Client: This site mixes greasy and aromatic side chains with polar and charged ones, so a binder must cover the former without stranding the latter. The target is an SRPBCC domain-containing protein from Spirosoma.

Target sequence: MNSADFTTTLILDQSPDDVFEMINQVNRWWTENITGTFLHLKDEFTVAFSDIHVSTQQVIESIPGQKIVWLVTDSSLNHFANKQEWTGTTIHFDIALKGDKTQLQFTHIGLVPVLDCYQSCTQGWTHYIDKLFTTRLGNPALKQ

Starting 81-residue minibinder: GEVEVDTNYSVTRNKETGKFILFIFFDLYDEDDGGDEYYFDGVYAFEDLESDDDEIIESIIDRAENEFKERFLRLIRERRQ

Co-folded model of the target and the binder:
């Protein structure tokens, strides 16, 4: 982990198993526009936020109630000159008990301030991760 | 219930064109006294902006918020039918 990698930490009322299960329901908290599967090791899924952001993640680590890691295998960040900035990076969910609560540490290794997408992508991650357990009517991506 | 809107945004300069890209992240929700809560979120992108002037950015955000409020109210109405 590089000290410049984007990270955010939540303290949640839900159990570690509940947090693990919710993260694995990617269509409920990130986007409904998903192709592929996201439950088991080596599963691969593509998310699309309209034509703004398309990326493909592969589950490379999954330890129930403790850890999930995705490898970004392809990306198109369509409003930036370097559309591939996510490709080759890894996304980490680290889950642990903290007293009678659960700590979720989210880290995107490779998402660093020098990237063109840093500001928008870190704001996007914060937006979705902070609302991991919020019930949603919809999650559309829109552009002008 | 009253519709509440939370907005967060970023403005980035496109290094190839010199123009600006605005990303808007927003949440809309209706917190009613009856305990029913509806939630809608989204992301909006505006590319090729000539300026990142605060007044221009604020105007774009206001228009986007109004559009999403209208969409949110339509979704709520559809769910209640």
């Amino acid at each position: 982990m590089n000290s410049a990698d984007f990270t955010t930490t939540l303290i949640l009322d839900q159990s570690p198993d509940d947090v693990f299960e919710m993260i694995n329901q990617v269509n409920r908290w990130w986007t409904e526009n998903i192709t592929g599967t996201f439950l088991h090791l080596k599963d691969e899924f593509t998310v699309a936020f309209s034509d703004i952001h398309v990326s493909t993640q592969q589950v490379i680590e999954s330890i129930p109630g403790q850890k999930i890691v995705w490898l970004v295998t392809d990306s198109s960040l369509n409003h930036f000159a370097n559309k591939q900035e996510w490709t080759g990076t890894t996304i980490h969910f680290d889950i642990a008990l903290k007293g009678d609560k659960t700590q979720l540490q989210f880290t995107h290794i490779g998402l660093v301030p020098v990237l063109d997408c840093y500001q928008s992508c870190t704001q996007g991650w914060t937006h979705y991760i902070d609302k991991l357990f919020t019930t949603r009517l919809g999650n559309p991506a829109l552009k002008q | 219930g009253e519709v509440e809107v939370d907005t967060n945004y970023s403005v980035t300069r496109n290094k190839e064109t010199g123009k600006f890209i605005l990303f808007i992240f927003f949440d809309l929700y209706d917190e009613d006294d009856g305990g029913d809560e509806y939630y809608f979120d989204g992301v909006y992108a505006f590319e090729d902006l000539e300026s990142d002037d605060d007044e221009i950015i604020e105007s774009i955000i206001d228009r986007a918020e109004n559009e999403f409020k209208e969409r949110f109210l339509r979704l709520i109405r559809e769910r209640r039918q």

Consultant: The structures are modeled, so every binding effect is a prediction rather than a measurement. Mutated residues are the binder's, and the partners they touch are the target's.

Client: Binder Asn8, on strand 1, grazes target Gln123. Is predicted binding enhanced by Asn8Asp?

Consultant: No, essentially unaltered, so the baseline, our best design so far, stays. Asp8 rests against Gln123, with no apparent partner for its charge.

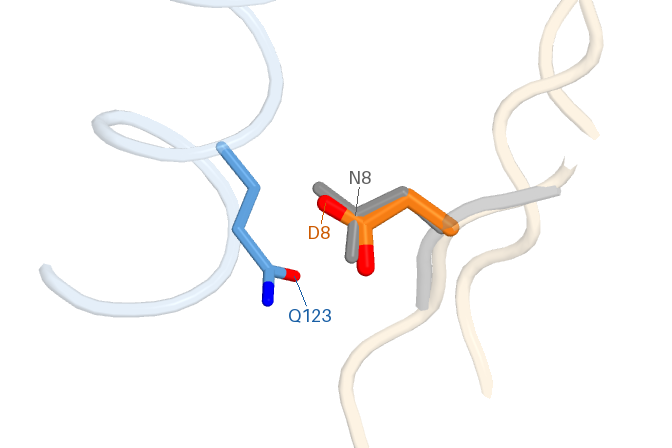
Asn8Asp beside Gln123, with the old side chain gray, the new one orange and target residues blue. These views use one predicted model apiece and draw its polar contacts as dashes; the text goes by what most predictions agree on, which may be fewer bonds.

Client: Phe23, on strand 2, lies against Ile52, His79, Phe80 and Ser120. Does Phe23Pro outperform the baseline?

Consultant: No, it is predicted to underperform badly, with no reliable placement on the target. Proline removes the aromatic ring and probably disrupts the strand.

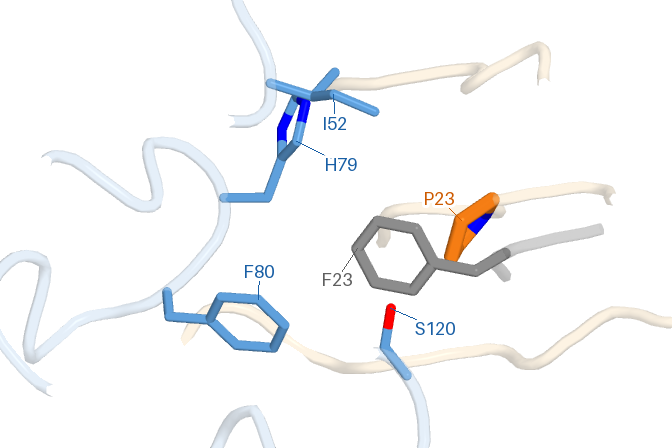
Phe23Pro with Ile52, His79, Phe80 and Ser120.

Client: Phe46, on strand 3, touches Gln144. How's binding affected by Phe46Ile?

Consultant: Positively, in the model, making this the baseline. Ile46 has no lasting contact, but the binder shifts and its Val43 reaches target Phe49 and Ile52. That nonpolar packing may explain the gain.

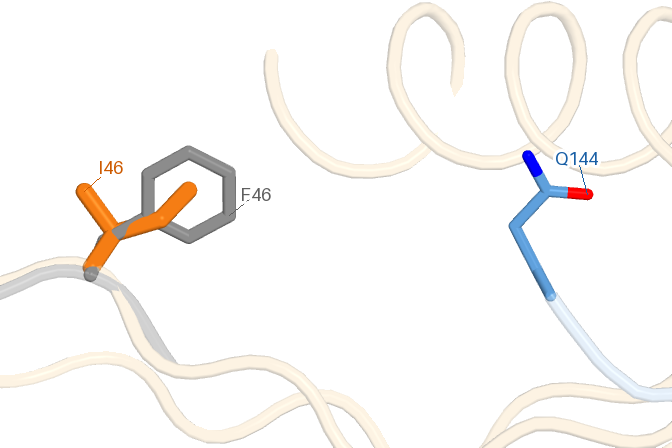
Phe46Ile near Gln144.

Client: Phe23 retains its partners. Does Phe23Leu leave binding unchanged?

Consultant: No, predicted binding drops sharply. The binder moves, and Leu23 keeps Ile52 and Ser120 but loses His79 and Phe80. Those aromatic neighbors seem to need a ring.

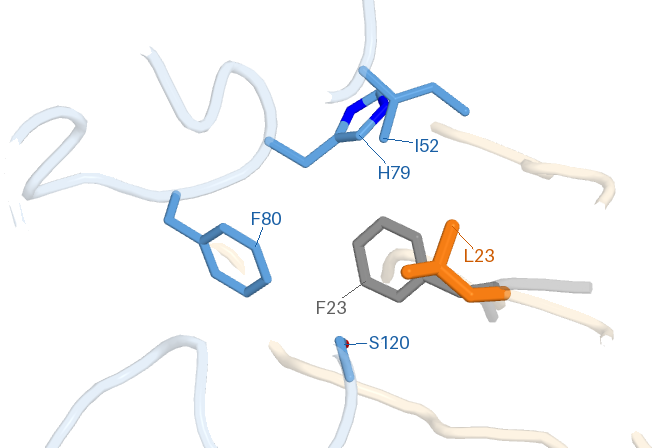
Phe23Leu with Ile52, His79, Phe80 and Ser120.

Client: Asn8 now touches Gln123 and hydrogen-bonds to His127. Phe25 covers Gln123, Gly124 and His127, Glu37 grazes Asn139, and Phe40 touches Leu142. Is combining Asn8His, Phe25Val, Glu37Lys and Phe40Met a downgrade?

Consultant: Yes, a large predicted downgrade, with no dependable pose. Valine may be too small to cover the target helix, but no single mutation can be blamed.

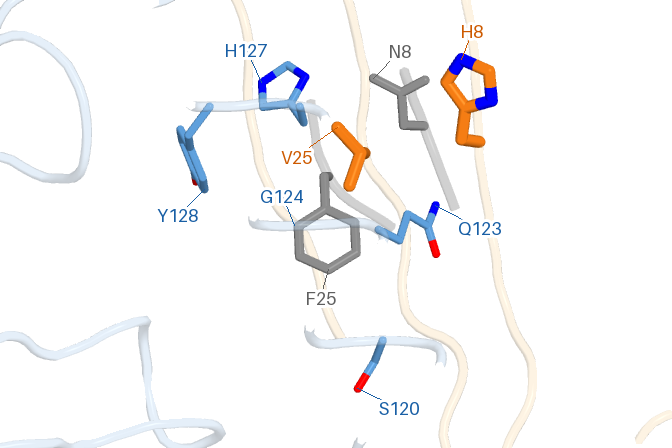
Phe25Val and Asn8His with Gln123, Gly124 and His127.

Client: Does Phe25His alone, over that same helix, gain or lose affinity?

Consultant: It loses much of its predicted affinity. His25 keeps Gly124 and His127 but releases Gln123. A smaller, more polar ring probably covers this surface poorly.

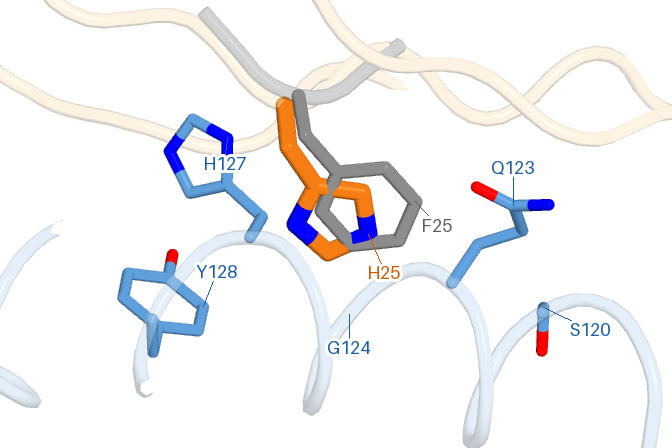
Phe25His with Gln123, Gly124 and His127.

Client: Asn8 still meets Gln123 and His127, and Phe40 meets Leu142. Thr12 skims Phe80 and its surroundings, and Phe26 skims His127. Is binding enhanced by Asn8Asp, Thr12Asp, Phe26Trp and Phe40Leu together?

Consultant: Yes, enhanced in the prediction, and all four enter the baseline. Asp8 keeps its partners and adds a salt bridge to Lys131, while Asp12 settles against Phe80. Trp26 still skims His127, and Leu40 has no stable contact. The bridge may help, but Asn8Asp alone was neutral earlier, so credit stays with the group.

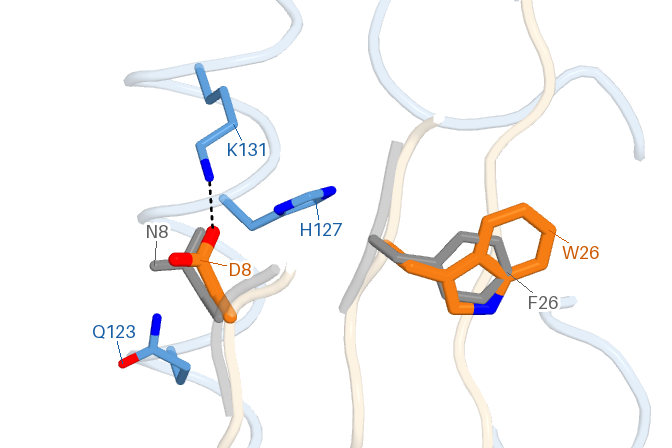
Asn8Asp and Phe26Trp with Gln123, His127 and Lys131.

Client: Asp6 only brushes Lys131. Does Asp6Asn outperform the baseline?

Consultant: No, they are predicted to perform alike, and Asp6 stays. Asn6 brushes His127 instead. The charge apparently contributes little in this arrangement.

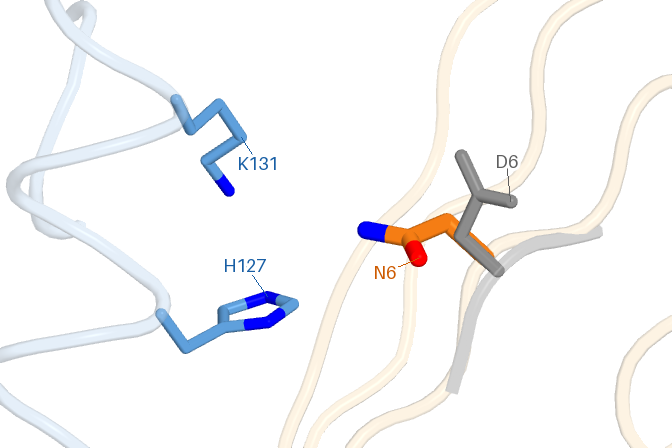
Asp6Asn near His127 and Lys131.

Client: Ser10 touches Gln123, and Phe25 now also reaches Tyr128. Asp41 touches Leu132 and salt-bridges Arg136, while Val43 meets Phe49 and Ile52. How's binding affected by Ser10Thr, Phe25Tyr, Asp41Trp and Val43Ile?

Consultant: Very negatively, as modeled. The binder shifts, with Thr10 hydrogen-bonding to Gln119 and Tyr25 to the Ser120 backbone. Trp41 trades its partners for Arg28, and Ile43 loses Ile52. The new bonds seemingly cannot repay the lost bridge and packing.

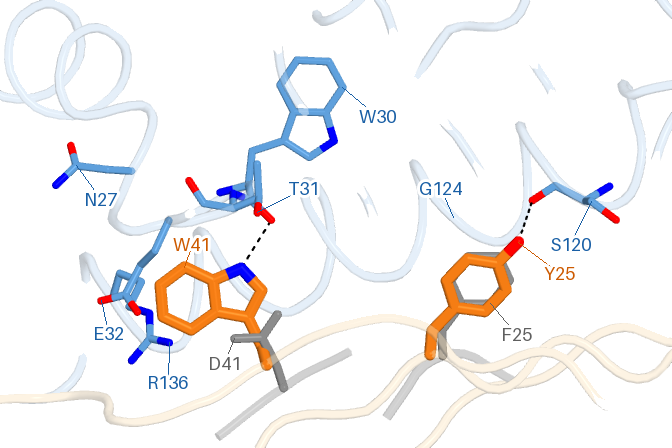
Asp41Trp and Phe25Tyr with Trp30, Ser120, Gly124 and Arg136.

Client: Asp27 rests on Leu132. Does Asp27Gly leave binding unchanged?

Consultant: No, computed binding goes down. Gly27 merely grazes His127. Glycine gives up the Leu132 contact and may loosen strand 2.

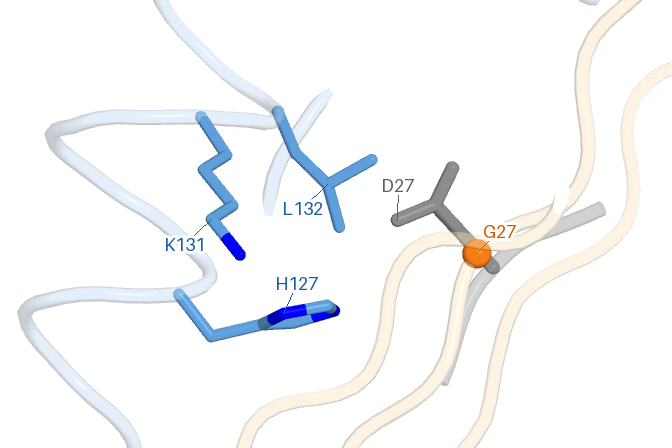
Asp27Gly with His127, Lys131 and Leu132.

Client: Lys15 salt-bridges Asp116, Ala45 touches Ile52 and His79, and Phe23 and Phe25 sit as before. Should Lys15Gly, Phe23Ile, Phe25Gln and Ala45Glu together be considered a downgrade?

Consultant: Yes, a severe one in the prediction, without a trustworthy pose. Both rings and a salt bridge go, and a charge arrives at a partly greasy patch. Any of these could contribute.

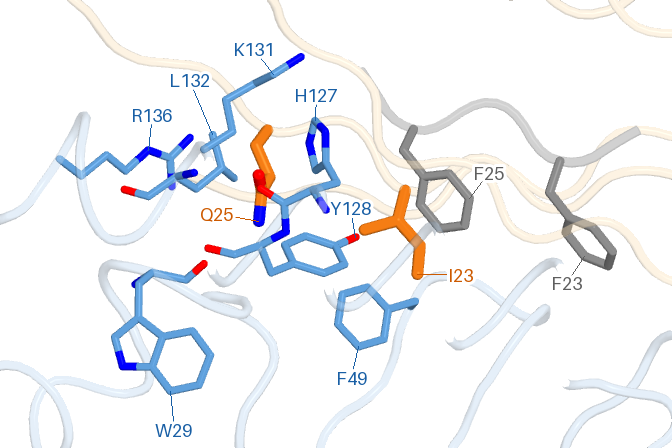
Phe25Gln and Phe23Ile laid onto the earlier design's pose, with Phe49, His127 and Tyr128.

Client: Ser10 touches Gln123. Does Ser10Thr by itself gain or lose affinity?

Consultant: Neither; predicted affinity is conserved, and Ser10 stays. Thr10 adds Gln119 and Ser120, while binder Asp8 loses its hydrogen bond to His127, perhaps an even trade. This mutation alone therefore doesn't explain its earlier group's decline.

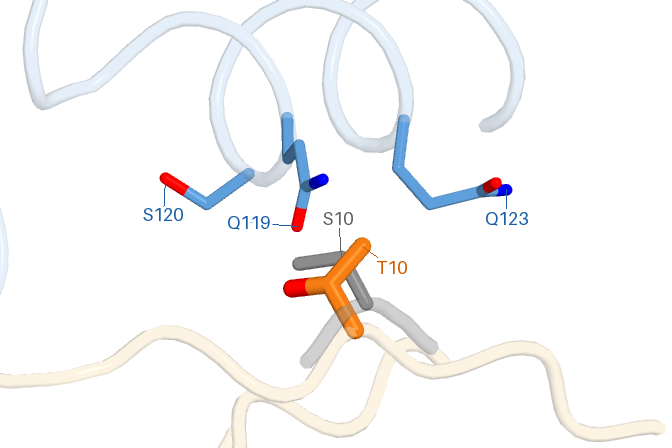
Ser10Thr with Gln119, Ser120 and Gln123.

Client: Asp8 touches Gln123, hydrogen-bonds to His127 and salt-bridges Lys131. Is binding enhanced by Asp8Glu?

Consultant: No, greatly diminished in the model. Glu8 hydrogen-bonds to Gln123 but loses His127 and Lys131. The extra methylene likely misplaces the carboxylate.

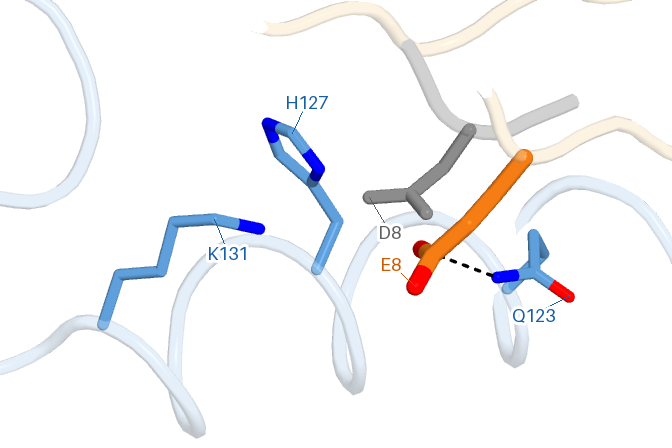
Asp8Glu with Gln123, His127 and Lys131.

Client: Tyr9 makes only glancing contact with Gln123. Does Tyr9Phe outperform the baseline?

Consultant: Yes, it is predicted to outperform it, and replaces it. Phe9 is equally peripheral, but binder Asp36 and Tyr38 now touch target Lys143. The contacts don't show why dropping the hydroxyl does this.

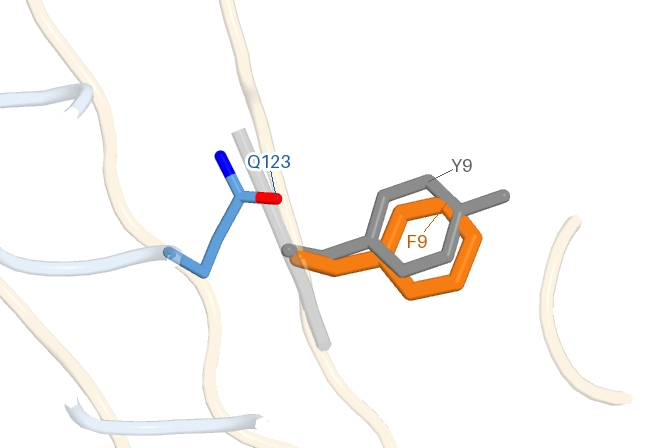
Tyr9Phe near Gln123.

Client: In this baseline, Asp6 salt-bridges Lys131. How's binding affected by Asp6Asn now?

Consultant: Negatively, by prediction. Asn6 only brushes Lys131, and binder Asp36 loses its bridge to Lys143. The same mutation was neutral before, suggesting that the charge matters once it has a partner.

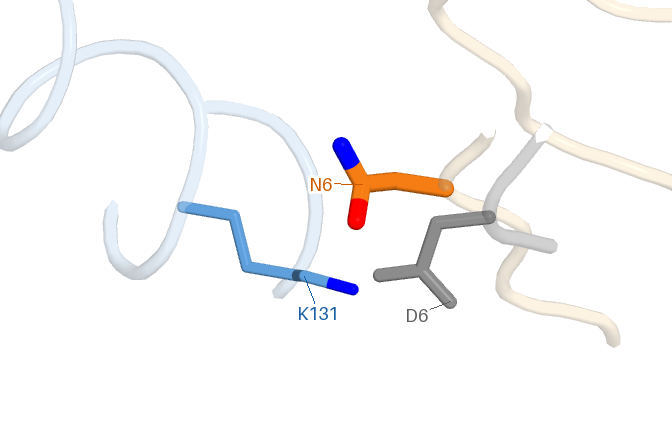
Asp6Asn near Lys131.

Client: Asp12 touches Phe80, Tyr29 touches Leu142, and Leu40 now meets Gln144, whose backbone accepts a hydrogen bond from binder Arg79. Do Asp12Gly, Tyr29Thr, Leu40Phe and Arg79Asp leave binding unchanged?

Consultant: No, expected binding falls steeply. Gly12 hardly reaches Phe80, and the others hold no lasting contact. A weaker grip on the target's tail is a plausible cause.

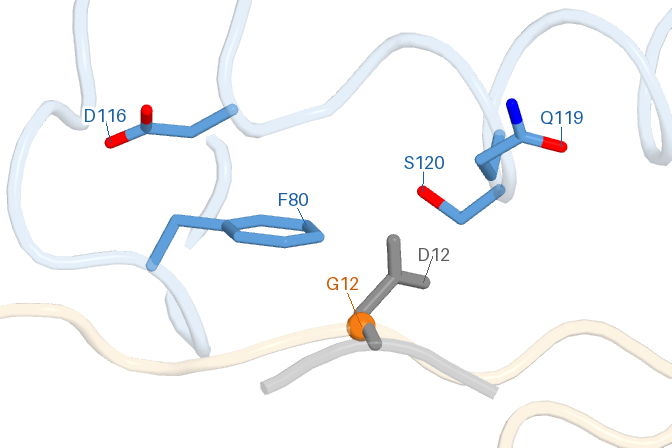
Asp12Gly with Phe80, Asp116, Gln119 and Ser120.

Client: Tyr39 lies on Arg136 and Leu142 and pairs backbones with Lys143. Tyr44 grazes Ile52, Glu47 hydrogen-bonds to His79, and binder Arg79 holds Gln144. Are Tyr39Thr, Tyr44Phe, Glu47Asn and Arg79Tyr together a downgrade?

Consultant: Yes, a major predicted downgrade. Phe44 still grazes Ile52 and Asn47 keeps the hydrogen bond, but Thr39 moves to Gly138 and Tyr79 to Leu142. The bridges to Lys131 and Lys143 also vanish. Again the tail may be slipping, though no mutation is isolated.

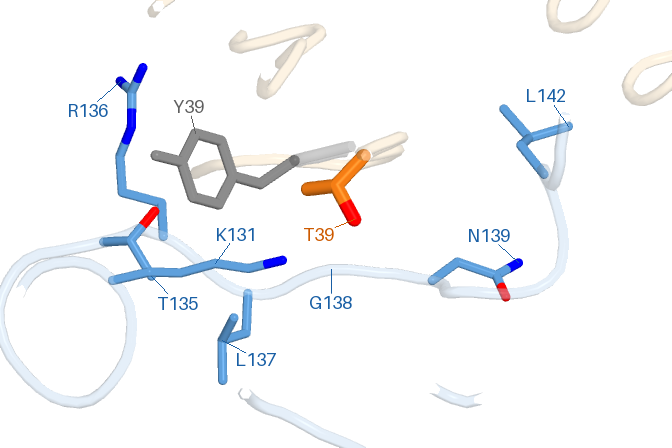
Tyr39Thr with Arg136, Gly138 and Leu142.

Client: Asp12 touches Phe80, Phe25 covers the helix, Trp26 skims His127, and Tyr39 holds the tail. Does combining Asp12Ser, Phe25Trp, Trp26Phe and Tyr39Asp gain or lose affinity?

Consultant: It loses predicted affinity. Trp25 keeps the helix contacts and adds Ser120, and Phe26 still skims His127. Ser12 only grazes Phe80, while Asp39 loses Leu142 and the backbone pairing. Those losses may outweigh the larger ring's reach.

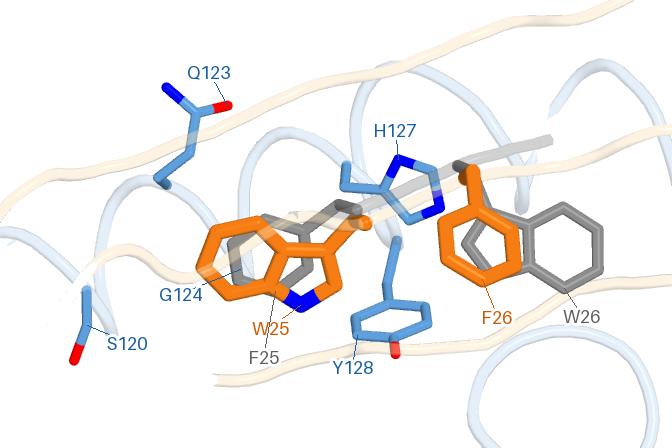
Phe25Trp and Trp26Phe with Ser120, Gln123, Gly124, His127 and Tyr128.

Client: Which design is best overall?

Consultant: The one carrying Asn8Asp, Tyr9Phe, Thr12Asp, Phe26Trp, Phe40Leu and Phe46Ile. It is predicted to bind far better than the start, with a confidently modeled interface.

Its sequence: GEVEVDTDFSVDRNKETGKFILFIFWDLYDEDDGGDEYYLDGVYAIEDLESDDDEIIESIIDRAENEFKERFLRLIRERRQ

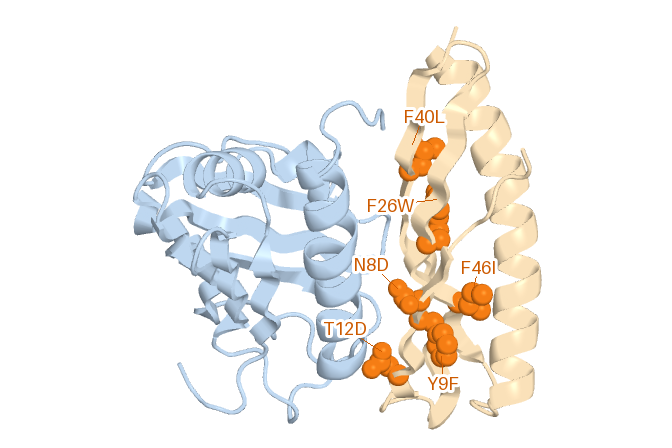
The final complex, with the target pale blue, the binder pale orange and side chains differing from the start as orange spheres.

Client: What does this target want from a binder?

Consultant: The predictions favor phenylalanine at binder position 23, against target Ile52, His79 and Phe80, and at 25, across the helix from Gln123 to Tyr128. They favor aspartates at 6 and 8 facing Lys131, and a side chain at 27 that reaches Leu132. Ile46 and Phe9 appear to help indirectly, while position 10 accepts serine or threonine.

Less certainly, since they changed only in groups, the models support small nonpolar Val43 and Ala45 against Ile52, and Tyr29, Tyr39 and Arg79 holding the target's tail. They argue against proline or leucine at 23, histidine at 25, glycine at 27, lengthening the acid at 8, and neutralizing a charge that has found its partner.